A site that mixes aromatic rings, arginines and exposed loop backbone poses a problem of chemical matching: a binder must cover greasy surface without leaving the polar groups beside it short of partners. Here that site belongs to a HutD family protein from Rhodococcus opacus, and the binder is a nanobody. All structures and effects on binding described here come from computation, and none has been observed in an experiment.

The target sequence, possibly one domain of the protein, is: MTTVREARIVRHADRRITPWANGAGTTAEIAAGVASRWRFSVATLEAGSTFFSPFPGVDRILTVIGDHPVSLDFGGGPTLIPRLSPTAFAGERGPDCVAEGPTEAFNVMVHRTTTAASVIMWTTSRSQDTATGC

The starting nanobody is: EVQLVESGGGTVQPGGSLRLSCEVSGTDFDDVTGGWDRQAPGKQRELVATIDFLDYPQYADSVKGRFAISRDKDKNTVYLEMNNLKPEDTAVYYCDVEDNGLGVGPGTHSWGQGTQVTVSS

A model of the two together, with the target as the first chain:
Amino acid sequence: MTTVREARIVRHADRRITPWANGAGTTAEIAAGVASRWRFSVATLEAGSTFFSPFPGVDRILTVIGDHPVSLDFGGGPTLIPRLSPTAFAGERGPDCVAEGPTEAFNVMVHRTTTAASVIMWTTSRSQDTATGC
Amino acid sequence: EVQLVESGGGTVQPGGSLRLSCEVSGTDFDDVTGGWDRQAPGKQRELVATIDFLDYPQYADSVKGRFAISRDKDKNTVYLEMNNLKPEDTAVYYCDVEDNGLGVGPGTHSWGQGTQVTVSS
């Protein structure tokens, strides 16, 4: 049987905004794999302190895409996460988070034993995207 | 609010099997981590199994290979298949769900009323 990779894409008008229990942010799903092996989401964070939930068995890549960086503290003190700097960590960690101002973060979550992911940021003009049109 | 209805408990002999069900309402089932905890008389509540919104299961060491957690999104139900049951599995089993913002931010736990499982000869 040939393995078919499928995903569902959540259109912007259909995206459900899920508030966090502490009121410090919200999450919207962007896309997910059919077998639930991976999920992309965008978190919207208010300025101030919160934390990210631990998720055993999941690997995460967090990329700040909004206007302000965040600091993550995995127990050894805060580490600044600059804008557009993909940061990988194990889901078991569940760091504390401080946002310096209102911001957004793109999240990649993958099922560690079955799926690997990477995030690449373009730092120059994307003439390839404009030239191909695709 | 969130409501959890457990069923499927009962009395079985050692080596027997049971299937617990937990029907979830009042929340977006696709967004939650489902799970089962248990509490034996005079003991602390312990985690038995979880299944997250990526369908990744986790198990306590004491039940690995004997129990299987699953969920059915069409029925908003979390299941625990319990096989090769032992007297030490006797406990009240509680369904729990955590709504944790699609796995990113802090969540809220909800617990069911519990269903009794008794393993005796």
């Amino acid at each position: 049987m040939t393995t078919v990779r499928e995903a569902r894409i959540v259109r912007h008008a259909d995206r459900r905004i899920t508030p966090w229990a502490n009121g410090a942010g919200t999450t919207a799903e962007i896309a997910a794999g059919v077998a639930s092996r991976w999920r992309f989401s965008v978190a919207t964070l208010e300025a101030g302190s919160t934390f990210f939930s631990p998720f055993p068995g999941v690997d995460r890549i967090l990329t700040v895409i909004g206007d302000h960086p965040v600091s993550l503290d995995f127990g050894g003190g805060p580490t600044l996460i600059p804008r557009l700097s993909p940061t990988a960590f194990a889901g078991e960690r569940g760091p504390d988070c401080v946002a310096e101002g209102p911001t957004e973060a793109f999240n990649v979550m993958v099922h560690r034993t079955t799926t690997a992911a990477s995030v690449i940021m373009w730092t120059t003009s994307r003439s390839q995207d404009t030239a191909t049109g695709c | 609010e969130v409501q959890l209805v457990e069923s499927g408990g009962g009395t079985v002999q050692p080596g027997g099997s049971l299937r617990l069900s937990c029907e979830v309402s009042g929340t977006d089932f696709d967004d939650v981590t489902g799970g089962w905890d248990r509490q034996a008389p005079g003991k602390q509540r312990e985690l038995v199994a979880t299944i997250d919104f990526l369908d990744y299961p986790q198990y306590a060491d004491s039940v690995k290979g004997r129990f299987a957690i699953s969920r059915d999104k069409d029925k908003n139900t979390v299941y625990l298949e319990m096989n090769n049951l032992k007297p030490e599995d006797t406990a009240v089993y509680y369904c729990d769900v955590e709504d944790n913002g699609l796995g990113v931010g802090p969540g809220t736990h909800s617990w069911g009323q519990g269903t009794q499982v008794t393993v005796s000869s």

Numbering runs sequentially along each chain and follows no antibody scheme. Every change is made in the binder's loops, CDR1 to CDR3.

The first round combines Asp31Gln and Thr33Leu in CDR1 with Pro106Phe in CDR3, and ranks worse than the start. Neither design settles into a reliable position on the target, so contacts cannot explain the difference. The starting sequence stays.

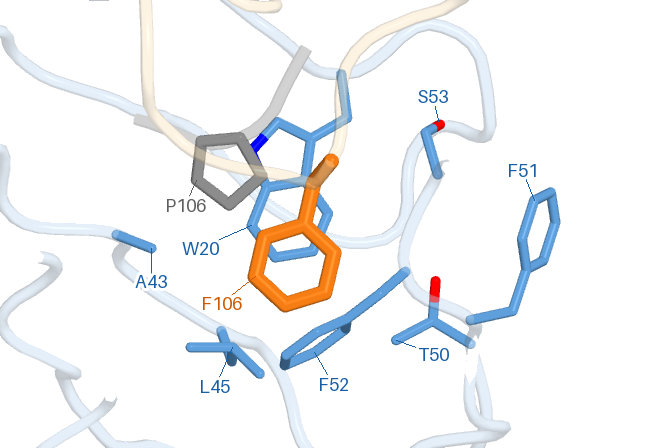
Pro106Phe near target Trp20, Phe51 and Phe52, with the old binder laid onto the new pose; in close-ups the old side chain is gray, the new one orange and the target's residues blue. In every panel, a dashed line is a polar contact in that particular model; the text follows the consensus of the predictions, so the two can differ.

Asp52Asn, in CDR2, is predicted to bind more tightly. A defined binding mode appears, with the new amide hydrogen-bonded to the backbone of target Pro56. Asparagine keeps the shape of aspartate but is neutral and can donate to a carbonyl oxygen, which probably explains the gain. This becomes the best design so far.

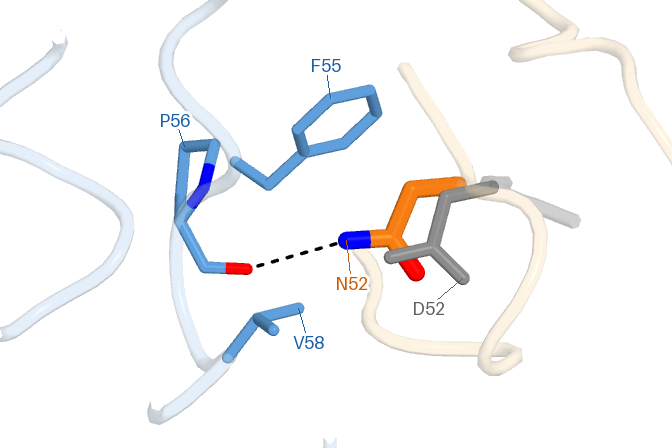
Asp52Asn beside target Phe55, Pro56 and Val58.

Pairing Tyr56Gln in CDR2 with Gly101Tyr in CDR3 gives a design that ranks far worse. The tyrosine at 56 had rested on target Pro56, Gly57 and His111, while the glycine only grazed target Thr18 and Arg39. The variant has no dependable placement, perhaps from the lost ring, the added bulk or both, and is dropped.

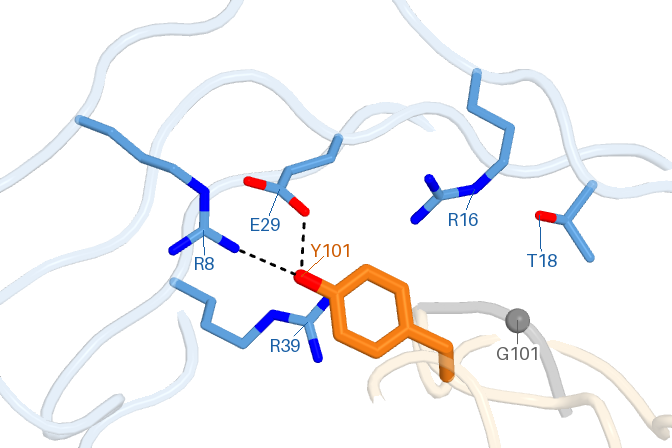
Gly101Tyr near target Arg16, Thr18, Glu29 and Arg39.

With Gln58Glu in CDR2 and Val104Phe in CDR3, the binder is predicted to bind more tightly. Position 58 lies against target Pro56 either way. The phenylalanine keeps valine's contacts with target Trp20, Thr27, Phe52 and Asn107 and reaches Ala43 and Leu62 as well, although binder Pro106 leaves Trp20. Better filling of a largely hydrophobic pocket is the likely reason, but neither change is tested alone. Both are kept.

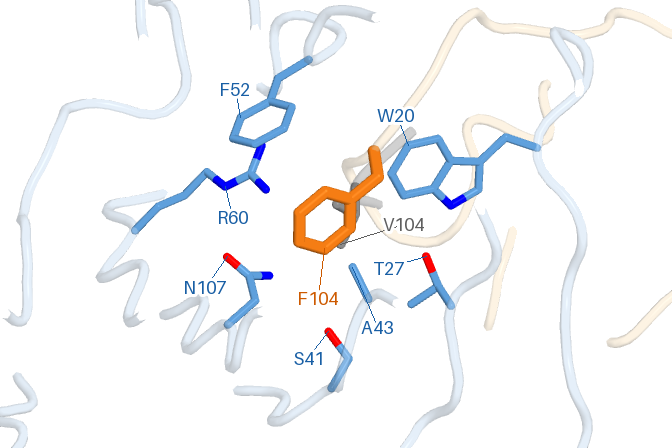
Val104Phe among target Trp20, Thr27, Ala43, Phe52 and Asn107.

Gly105Lys, in CDR3, ranks far worse. The backbone hydrogen bond to target Ser53 survives, and the lysine lies on target Trp20. However, binder Leu102, Phe104 and Pro106 each give up a contact, suggesting that the loop must shift to accommodate a side chain. Glycine stays.

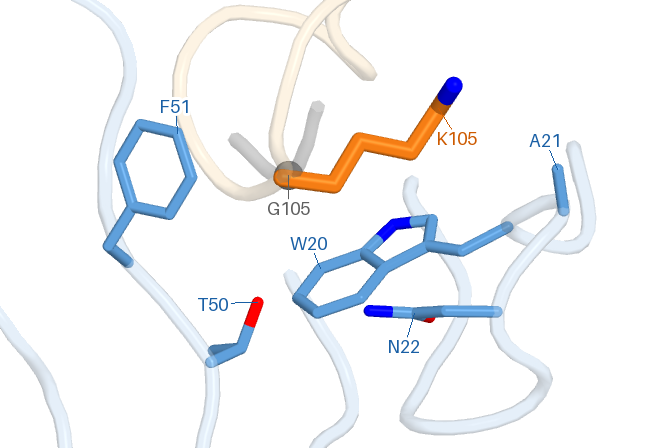
Gly105Lys near target Trp20, Ala21 and Phe51.

Leu102Gly, in the same loop, ranks better and is carried forward. The leucine had touched target Thr27, Glu29 and Arg39, polar company for a hydrocarbon. The glycine instead hydrogen-bonds to Arg39 through its backbone, and binder Gly101 gains a backbone bond to target Trp20. Although bonds are lost elsewhere, this patch seems to prefer main chain to a greasy side chain.

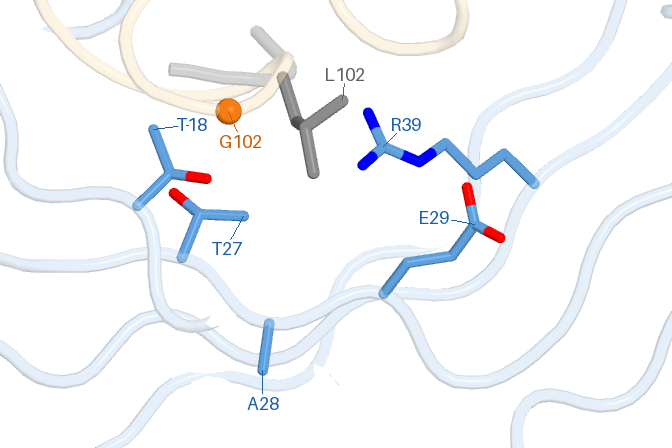
Leu102Gly beside target Thr27, Glu29 and Arg39.

Together, Thr33Ile and Asn52Lys are predicted to bind much more weakly, and are discarded. The threonine had no persistent contact, whereas the asparagine bonded to the backbone of target Pro56. No reliable binding mode remains. A long, charged lysine may be unable to replace the short amide, though the isoleucine could also disturb CDR1.

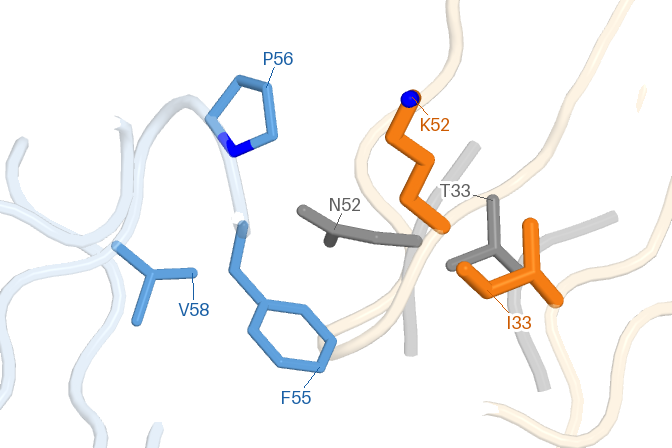
Asn52Lys and Thr33Ile, with target Phe55, Pro56 and Val58.

The next round makes Asp30Arg, Phe104Asn and Gly107Tyr, and ranks far worse. In CDR1, the arginine exchanges a salt bridge with target Arg8 for one with Glu29, but brings positive charge close to Arg8 and Arg16. The asparagine finds hydrogen bonds to target Thr27, Ser41, Arg60 and Asn107 while losing Phe52 and Leu62. Position 107 of the binder remains peripheral. Repulsion and a poorly filled pocket are both plausible costs, and nothing is retained.

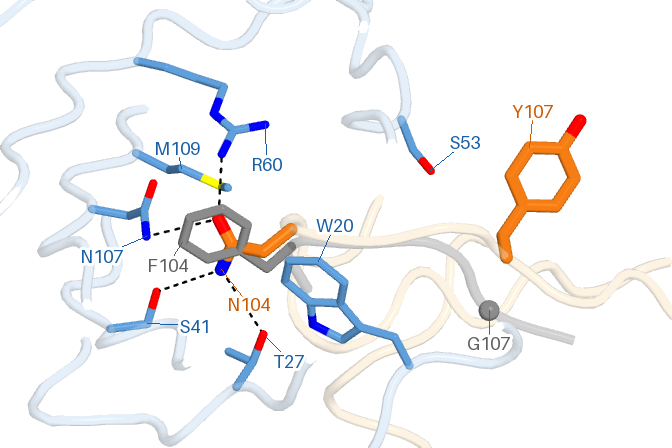
Phe104Asn and Gly107Tyr, with target Trp20, Thr27, Ser41, Ser53 and Arg60.

Leu54Tyr with Gly105Asn also ranks far worse and is set aside. The CDR2 leucine had nestled among target Arg37, Trp38, Val58, Met109 and Val110, and the glycine had bonded to target Ser53. The variant cannot be placed with confidence. Either larger residue might crowd its surroundings.

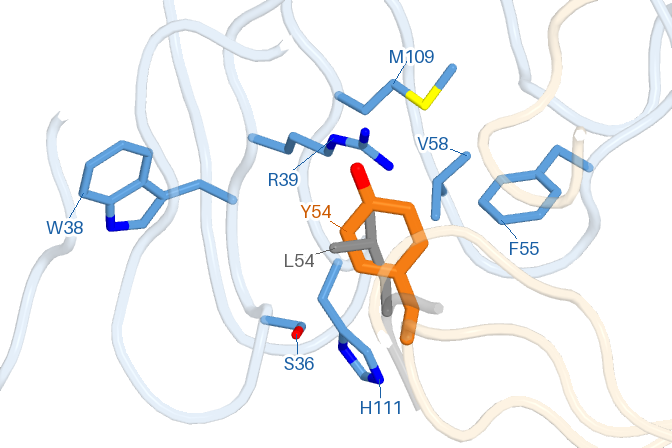
Leu54Tyr among target Trp38, Val58, Met109 and His111.

A design carrying Phe53Ala, Asp55Glu and Gly102Phe is predicted to bind much more weakly. The ring at 53 had covered target Arg39, Phe55 and Met109, whereas alanine only brushes Ser36 and Arg39. The glutamate gains a contact with target Ser36, and the new phenylalanine puts hydrocarbon back on the polar patch in place of the backbone bond to Arg39. Moving the aromatic bulk probably hurts at both ends, and all three changes are dropped.

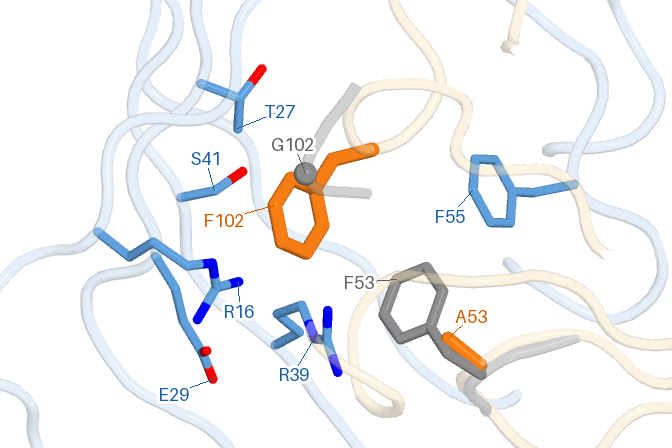
Gly102Phe and Phe53Ala with target Thr27, Glu29, Arg39 and Phe55, the old binder laid onto the new pose.

Gly103Leu, Gly105Ile and Gly107Ala, all in CDR3, rank far worse as a set and are not kept. Of the original glycines, only Gly105 made a definite contact, its bond to target Ser53, yet the variant loses its defined position. Glycine may matter here for the tight turns and close approach it allows.

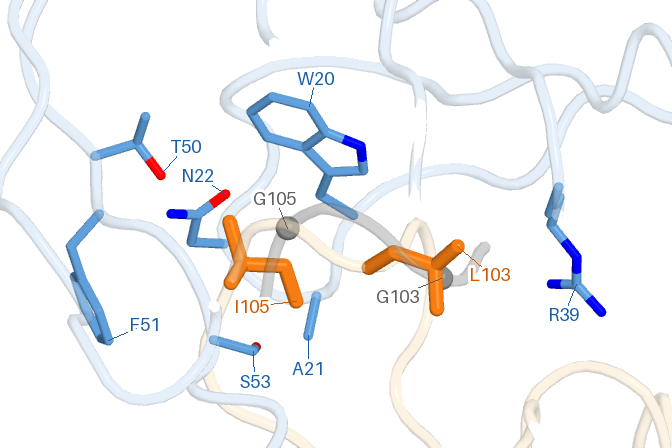
Gly105Ile and Gly103Leu, with target Trp20, Arg39, Phe51 and Ser53.

Asp28Phe, Asp55Tyr and His109Arg, one in each loop, are together predicted to bind more tightly. Position 28 gives up its salt bridge with target Arg16 but still lies against it. At 55, where aspartate hardly reached the surface, tyrosine rests on target Ser36 and Arg37; aromatic rings often pair well with arginine. Binder position 109 has no lasting contact before or after, and the backbone bonds of CDR3 rearrange. This is now the best design so far.

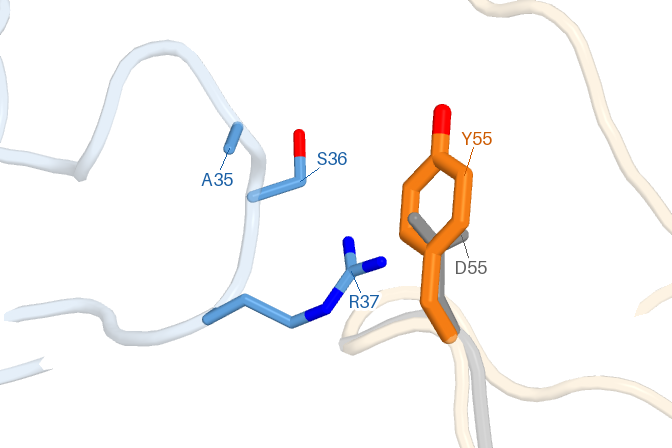
Asp55Tyr beside target Ala35, Ser36 and Arg37.

Reverting one of these, Phe28Asp, ranks about the same. The salt bridge with target Arg16 returns without evident benefit. The preceding gain therefore probably comes from the other changes, with binder Tyr55 the likelier source because it touches the target. Phenylalanine is retained.

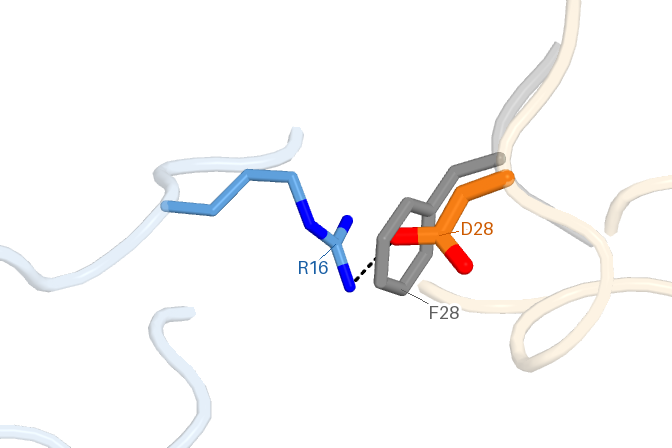
Phe28Asp beside target Arg16.

Tyr56Leu is predicted to bind much more weakly. Leucine still meets target Gly57 and His111 but misses Pro56. Binder Asn52 also loses its hydrogen bond, and binder Leu54 and Tyr55 come away from target Arg37. The flat ring appears to seat the whole of CDR2, and it stays.

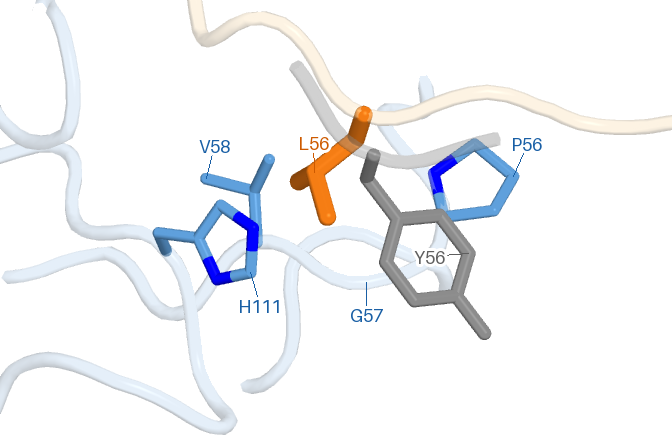
Tyr56Leu near target Pro56, Gly57 and His111.

Combining Asn100Ser, Gly102Asn and Phe104Leu in CDR3 ranks far worse. Serine loosens the contact with target Phe55, and asparagine at 102 trades a backbone bond to target Thr27 for a hydrogen bond to Arg39. Leucine touches target Thr27 and Met109 but no longer Trp20 or Phe52, while binder Gly103 loses its bonds to target Ser53. Lost aromatic packing may contribute, though the effects cannot be separated. None is kept.

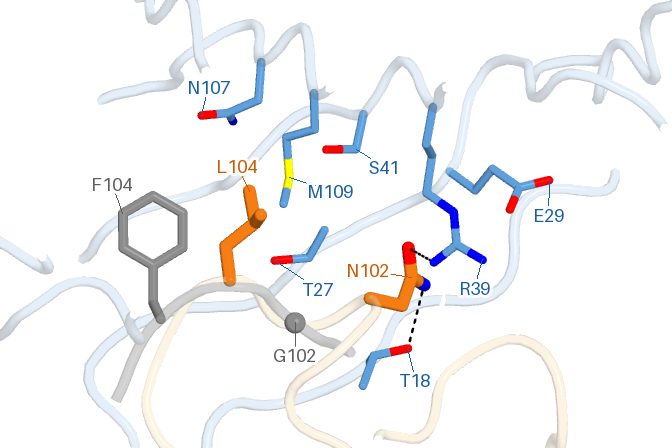
Phe104Leu and Gly102Asn, with target Thr27, Arg39, Asn107 and Met109.

On its own, Gly105Ile ranks worse and is rejected. Isoleucine gains contact with target Trp20 and Ala21 and keeps the bond to Ser53, but loses glycine's backbone pairing with Phe51. Binder Gly101, Gly102 and Gly103 also lose backbone bonds. As with lysine, the added packing seems not to repay the disturbance to the loop.

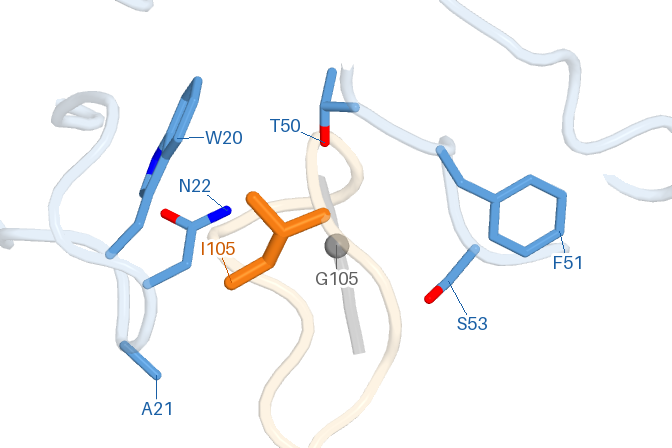
Gly105Ile near target Trp20, Ala21, Phe51 and Ser53.

The best design overall carries Asp28Phe, Asp52Asn, Asp55Tyr, Gln58Glu, Leu102Gly, Val104Phe and His109Arg. It ranks far better than the start, and its interface is predicted with confidence.

Its sequence is: EVQLVESGGGTVQPGGSLRLSCEVSGTFFDDVTGGWDRQAPGKQRELVATINFLYYPEYADSVKGRFAISRDKDKNTVYLEMNNLKPEDTAVYYCDVEDNGGGFGPGTRSWGQGTQVTVSS

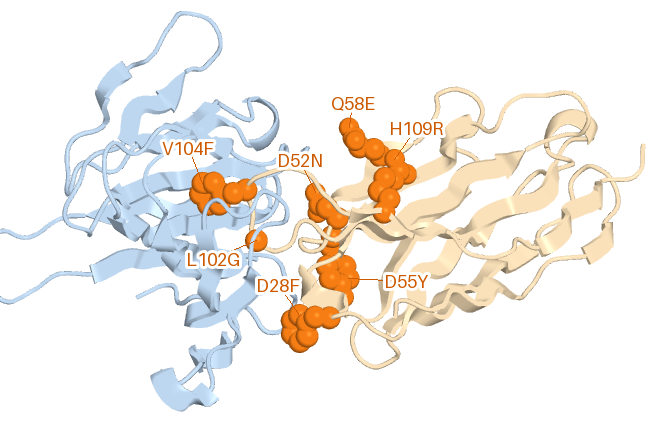
The whole final complex, with the target pale blue, the binder pale orange and side chains that differ from the start as orange spheres.

The predictions favor a binder that grips this target with the side chains of CDR2 and the backbone of CDR3. In CDR2, the clearest preferences are a short neutral donor at 52 and an aromatic ring at 56, both directed at target Pro56. Phenylalanine at 53, leucine at 54 and tyrosine at 55 cover the surface around target Arg37, Arg39 and Met109, though they are varied only alongside other changes.

In CDR3, the favored arrangement is phenylalanine at 104, against target Trp20 and Phe52, flanked by glycines whose backbone bonds to target Thr27, Arg39, Phe51 and Ser53. The evidence for glycine is most direct at 102 and 105. In CDR1, Asp31 pairs with target Arg16 and Arg39, while position 28 accepts a ring or an acid. The predictions argue against adding bulk to the glycines, shrinking the aromatic anchors and, more tentatively, placing positive charge beside the target's arginines.